The target was a TIGR04076 family protein from the Asgard group: MTKVKVTVIKKFNPKEVFGHEITYPRGDIVPTCYVFDEGEEFIIENLEKPEKFCGWGWKTVVKDIELLTSGEDVEWTPPGIIYSSCTDGARPVCFQLERIDR

The starting binder was a 121-residue nanobody: QVQLVESGGRLVQTGGSLRLSCAASGDTSSIALMGWFRQAPGKEREFVAAIRLESGTEYYADSVAGRFTISRDNAKNTVALQMNSLKPEDTAIYYCAAFGLPDDDSPASYWGQGTQVTVSS

Folding the sequences together gives this model.
Amino acid sequence: MTKVKVTVIKKFNPKEVFGHEITYPRGDIVPTCYVFDEGEEFIIENLEKPEKFCGWGWKTVVKDIELLTSGEDVEWTPPGIIYSSCTDGARPVCFQLERIDR
Amino acid sequence: QVQLVESGGRLVQTGGSLRLSCAASGDTSSIALMGWFRQAPGKEREFVAAIRLESGTEYYADSVAGRFTISRDNAKNTVALQMNSLKPEDTAIYYCAAFGLPDDDSPASYWGQGTQVTVSS
């Protein structure tokens, strides 16, 4: 059964993304993603979201996981690898997705 | 619902140390992060420090890095903030906060009542 490994490659805070701090209406925002640590790995089977995986991040990675499990590749990365990110443009998290045959 | 109770705020002299504690109760199984924010008079509330409960990863504002240490006890429903080398600029009400995982909605957030820390010259 084909599996996909999701690896958290890098987290960015707003200062890194924009070159300056940003203001939130609530005034209570943690300035970095706290859902993931860099280097954290998830093994995905049957297109099921792990309980501890961010729902917003899942929305972007699930389509790429499906592509990889179907045996397809993208032309600009090595076979079996796709790079993706979460939907948070102010504190983005970047992922590597890798097809593994087990 | 989650309830957060802070303790430990008091008056200390510049250069002193102080330890704040926060205990979480209620439905705590969904909490992913616990930490501290502070608000000085006439200023906006600002992030101080937080700890990811699953992994123990610590996050600090630049203004407190190297002076403050966040930790959790073995129960994982209590976090503490050790504040060393205190400055008058650290004077504020310190709020414990807890945050859930984002899903289809914004993550739930819970806040304590605050504990006053005053650093005298």

The site centred on the target loop from R26 to D37, flanked by K11 and E40 in strands and by a second loop running through K52 into a helix bearing G55 and W56. Numbering was sequential along each chain, with no antibody scheme applied. All structures, and all gains, losses and neutral effects described here, were computed rather than measured.

In the starting model, CDR2 faced target D37 and E40, CDR3 extended from target Y34 to W56, and CDR1 also touched Y34. Framework residues F37, F47 and W111 covered target D28 to P31. Each candidate carried substitutions in the binder and was compared with the incumbent, the best design up to that point.

T57R was predicted to leave the binder's hold on the target far looser than the incumbent's. Binder T57 had hydrogen-bonded to target D37, whereas the candidate could not be placed with confidence. Although arginine complements aspartate in charge, it may have been too long for a position suited to a short hydroxyl-bearing side chain.

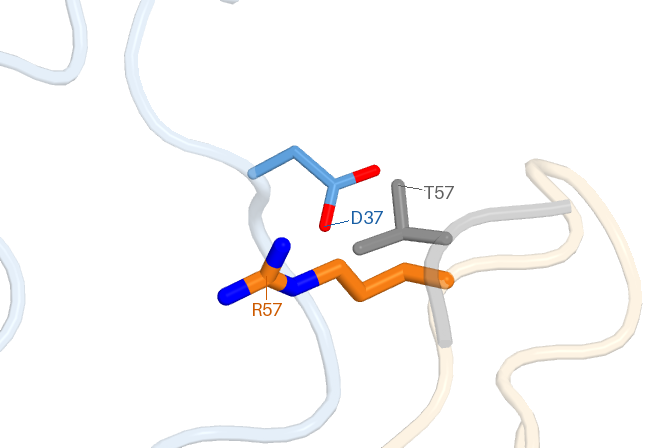
T57R beside target D37, with the old side chain in gray, the new one in orange and target residues in blue. Each close-up shows one of several predicted models, with close polar atoms joined by dashes; the text goes by what most predictions agree on, which may be fewer bonds.

Y59L+F99Y+D103Q greatly reduced predicted binding. Binder Y59 had hydrogen-bonded to target K11 and packed against T32 and Y34. Binder F99 had also met target Y34, and the backbone of binder D103 had bonded to target W56. No reliable pose emerged, and the loss could not be assigned to any one substitution.

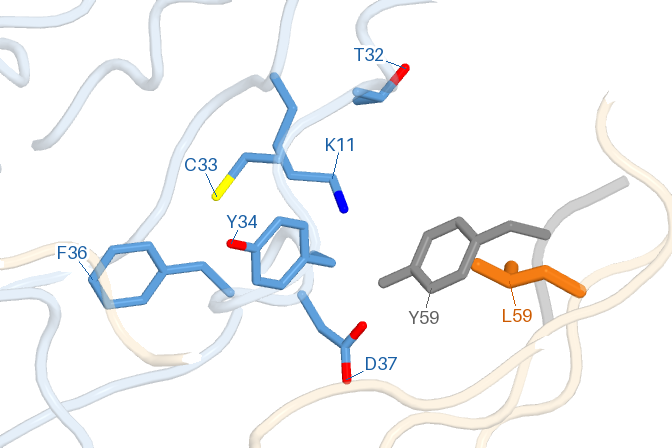
Y59L with target K11, T32, Y34 and neighbouring residues.

For L33A, the computed verdict was an improved binder. In CDR1, leucine had touched target V30 and Y34, while alanine kept only Y34. Binder R52 gained packing against target Y34 and V35, and binder Y59 gained a hydrogen bond to the backbone of target C33. The smaller side chain probably let the target loop settle closer to CDR2. This candidate became the incumbent.

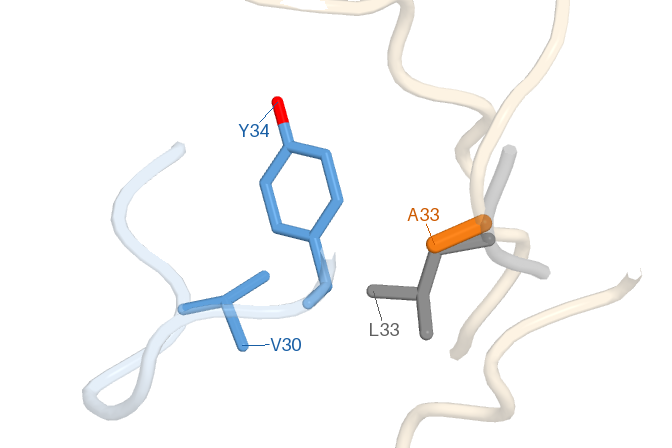
L33A with target V30 and Y34.

F99L+G100R+L101I was predicted to benefit binding. Within CDR3, F99 had by then spanned target D28, V30 and Y34, but L99 touched only Y34. R100 preserved the glycine's backbone hydrogen bond to target Y34, and I101 kept target K52 while releasing V35. Some packing and the bond to target C33 disappeared, but binder S106 now hydrogen-bonded to target R26 and rested against W56. A reseated CDR3 may have explained the gain, though no substitution could be credited alone. All three were carried forward with A33.

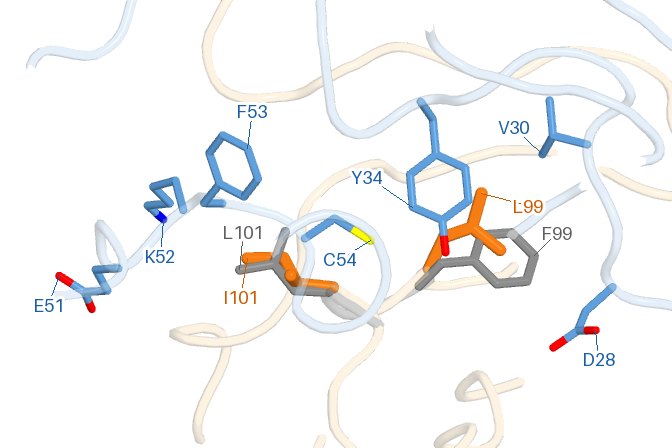
L101I and F99L with target D28, V30, Y34 and E51 to C54.

The reversion A33L left the modelled hold far looser than the incumbent's. Leucine recovered its contact with target V30, but binder Y59 lost its packing on target Y34, and binder S106 lost a backbone bond to target R26. Together with the earlier L33A result, this suggested that bulk here disturbed the fit of the surrounding loops.

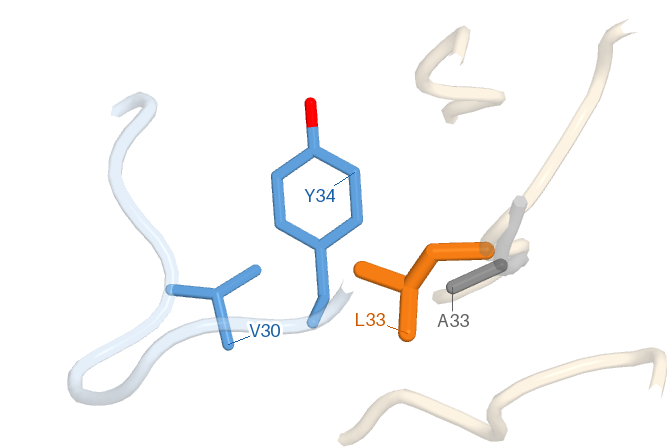
A33L with target V30 and Y34.

Y59L, now on its own, did essentially nothing to predicted binding. Leucine could not hydrogen-bond to target K11 but still packed against T32 and Y34. Binder S106 and S109 lost hydrogen bonds to target R26 and D28, respectively, while binder S29 gained a backbone bond to target K52. Nonpolar packing appeared sufficient at position 59 in this background. The incumbent was retained.

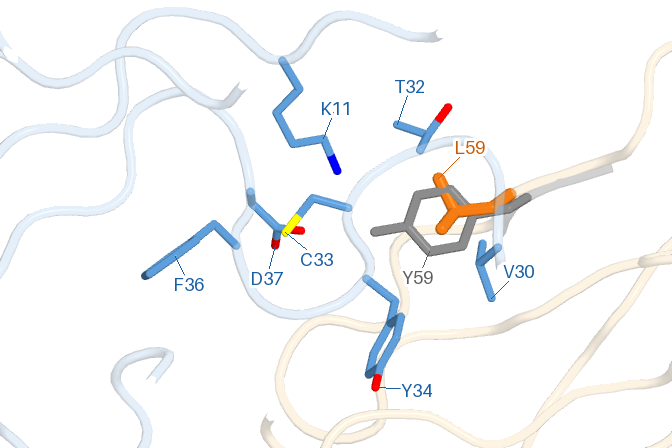
Y59L with target K11, V30, T32, Y34 and nearby residues.

For L99Y+S106M+A108W, the computed verdict was a severely impaired binder. Y99 reached target V30 as well as Y34, and W108 lay against target W56, whereas alanine had only grazed R26 and D28. M106, however, kept none of the serine's contacts with target R26 and W56, and binder P107 lost its backbone bond to R26. The larger side chains may together have displaced this end of CDR3.

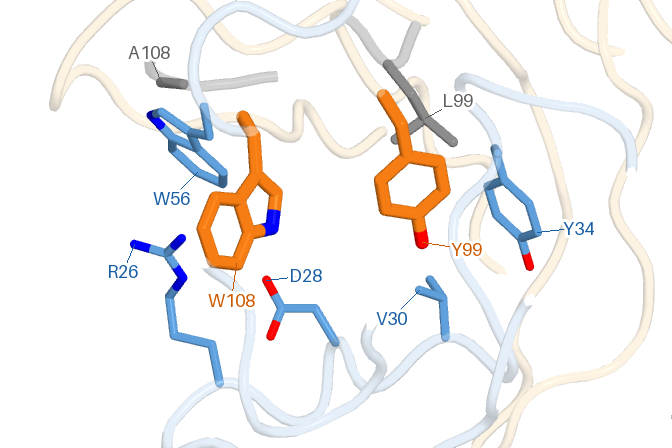
L99Y and A108W with target R26, D28, V30, Y34 and W56.

R52G was likely detrimental to binding, according to the prediction. Binder R52 had formed salt bridges with target D37 and E40, hydrogen-bonded to the backbone of V35, and packed along V35 to D37. Glycine made no lasting contact, and a new salt bridge between binder E54 and target K52 did not compensate. The long, positively charged arginine thus appeared well matched to this acidic patch.

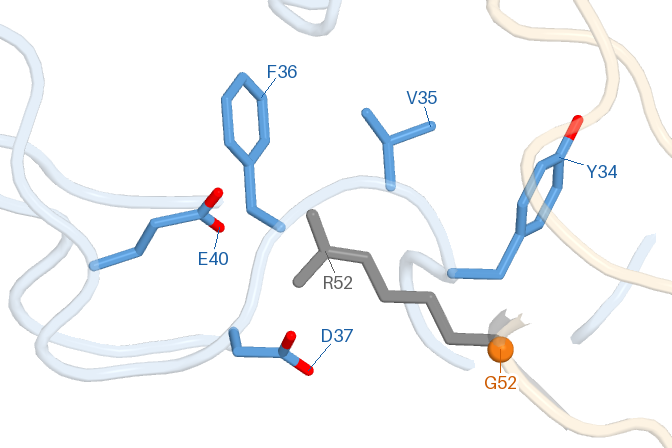
R52G with target Y34 to D37 and E40.

R52F+P102L+S109T left the predicted hold far looser, and no dependable pose was obtained. Phenylalanine could not replace the arginine's salt bridges. Binder P102 had packed against target C54 and W56 and shared a backbone hydrogen bond with G55, so leucine may have altered a useful loop shape. Binder S109 had bonded to target D28. The individual effects were not resolved.

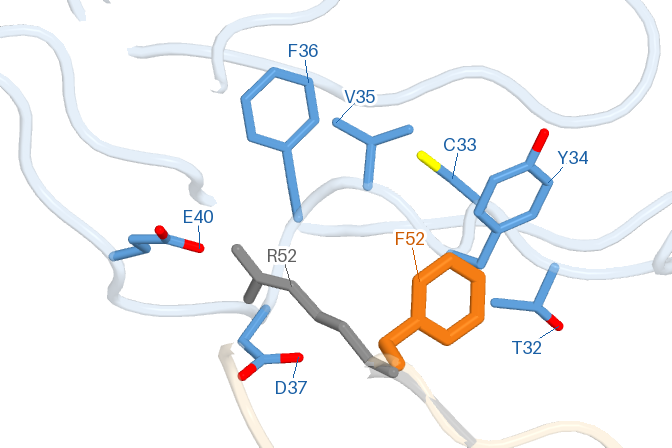
R52F laid onto the incumbent's pose, with target T32 to D37 and E40.

D103M had essentially no effect on modelled binding. The backbone of binder D103 had hydrogen-bonded to target W56, whereas methionine only brushed G55 and W56. Binder S29 gained a backbone bond to target K52. Neither the charge nor the original bond seemed essential, and the incumbent stood.

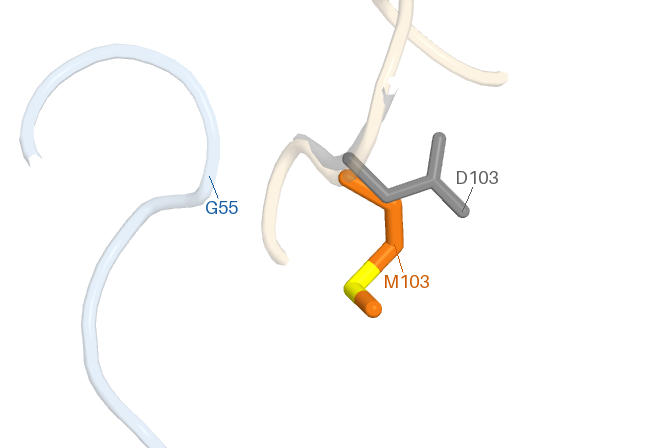
D103M beside target G55.

For S55T, the computed verdict was an equivalent binder. Threonine kept the serine's hydrogen bond to target D37, presumably because it offered the same hydroxyl group. Binder T57 gained packing against D37, while binder Y59 lost its bond to target K11. The substitution was not carried forward.

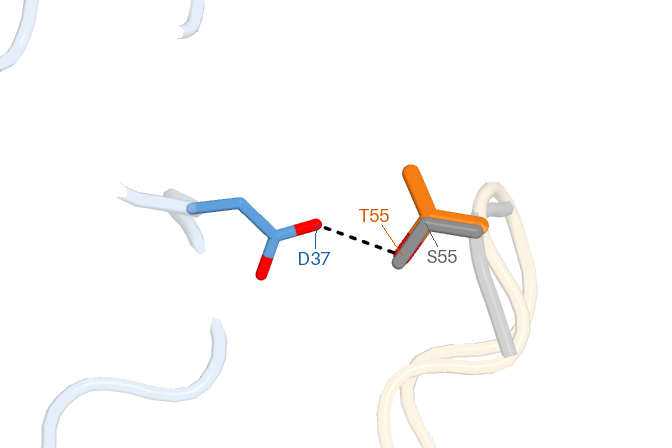
S55T beside target D37.

S29T+R52N+I101D was predicted to be strongly detrimental to binding, and the complex could not be modelled confidently. Binder S29 had lightly touched target K52, and binder I101 had packed against it. Aspartate at 101 brought no evident rescue despite the nearby lysine. Asparagine at 52 lacked the charge and reach of arginine, a plausible but unisolated cause.

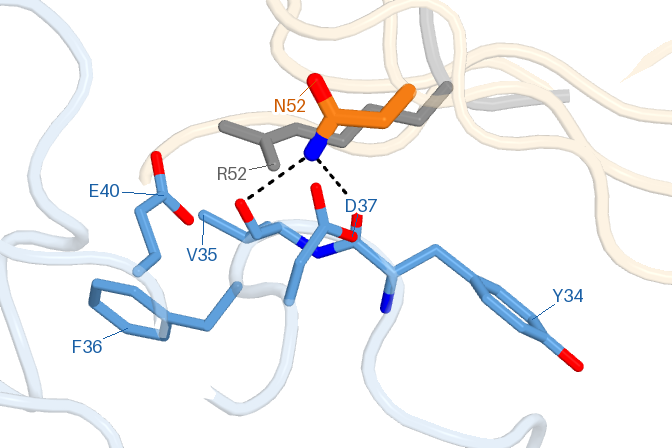
R52N with target Y34 to D37 and E40.

A50V+R52V+Y59H left the computed hold much looser. V50, like alanine, only skimmed target V30. V52 touched target Y34 but lost the arginine's contacts with V35 to D37 and E40, and H59 kept target T32 while losing K11 and Y34. Binder S106 also let go of its bonds to target R26. New contacts, including framework packing on target G27 and V30, apparently could not offset the weakened CDR2 face.

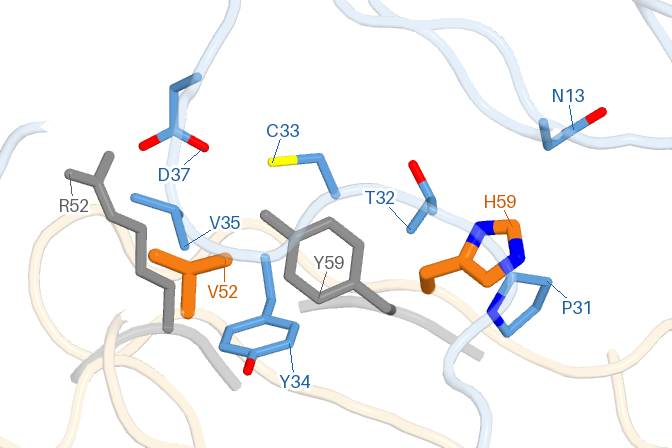
Y59H and R52V with target N13, P31 to V35 and D37.

Y59R+I101M+S106E sharply reduced predicted binding and gave no trustworthy pose. Arginine put a positive charge where tyrosine had bonded to target K11, which may have been repulsive. Methionine replaced the branched side chain against target K52, and glutamate replaced the small serine next to target R26 and W56. Any of these could have contributed.

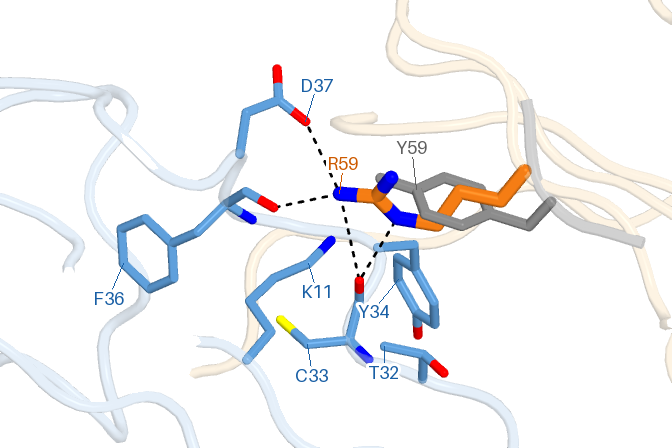
Y59R with target K11, T32 to Y34, F36 and D37.

For L99I+I101L+D103E, the computed verdict was a greatly impaired binder, with no well-defined placement on the target. The original residues had engaged target Y34, K52 and W56, respectively. All three substitutions were chemically conservative, and L101 had been present in earlier incumbents. The contacts did not explain so large a loss.

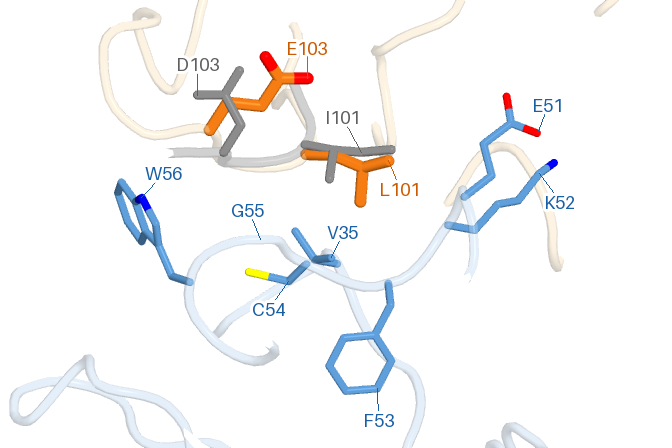
I101L and D103E with target V35 and E51 to W56.

I101P+P102I+S109K was expected to be highly detrimental to binding, and its pose was again uncertain. Moving the proline by one position probably reshaped the CDR3 segment that had lain along target K52 to W56. Lysine might have paired with target D28 in place of the serine's hydrogen bond, but its own effect could not be separated.

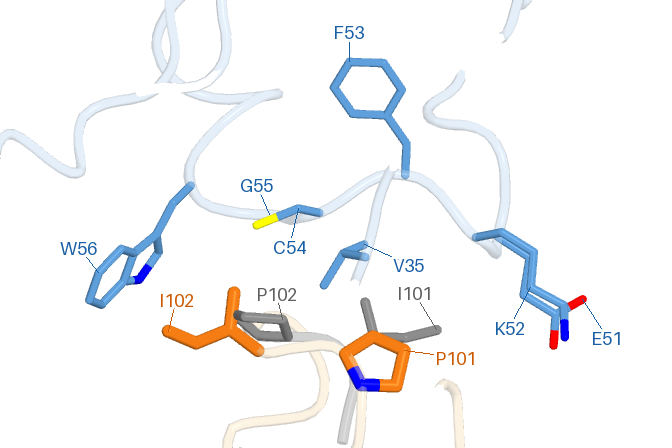
P102I and I101P with target V35 and E51 to W56.

The best design overall carried L33A+F99L+G100R+L101I. It was predicted to bind far better than the starting nanobody, with a moderately confident interface. Its sequence was: QVQLVESGGRLVQTGGSLRLSCAASGDTSSIAAMGWFRQAPGKEREFVAAIRLESGTEYYADSVAGRFTISRDNAKNTVALQMNSLKPEDTAIYYCAALRIPDDDSPASYWGQGTQVTVSS

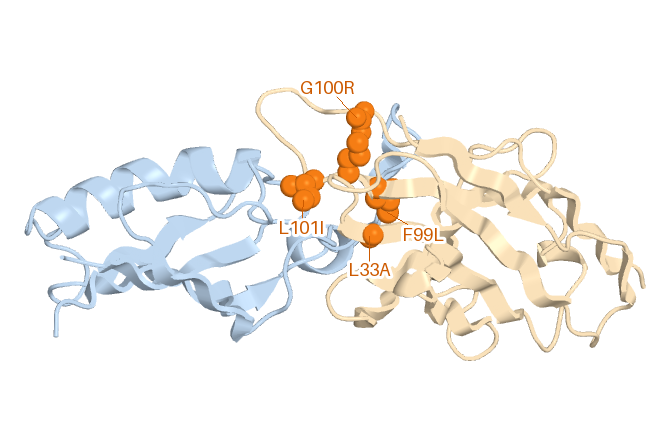
The whole final complex, with the target in pale blue, the binder in pale orange and side chains that differ from the start as orange spheres.

Taken together, the predictions favored a binder that fitted closely around target Y34 and complemented the acidic patch at D37 and E40. The clearest preferences were for alanine over leucine at binder position 33 and for arginine at 52, where every candidate with a replacement fared worse. Short hydroxyl-bearing side chains suited the positions facing target D37, with serine or threonine at 55 and threonine at 57. Position 59 accepted tyrosine or leucine against target T32 and Y34, and its bond to K11 appeared dispensable.

In CDR3, the predictions favored L99, R100 and I101 as a set, with P102 against target C54 to W56 and serines at 106 and 109 beside target R26 and D28. These preferences rested mainly on combined substitutions, whereas position 103 tolerated methionine when tested alone. Binder F37, F47 and W111 supplied aromatic cover for target G27 to P31, and binder D62 and D104 formed salt bridges with target K15 and K59, but none of these was varied. The predictions argued against bulk at binder position 33, arginine at 57, loss of R52, and combinations that enlarged several CDR3 side chains or replaced P102.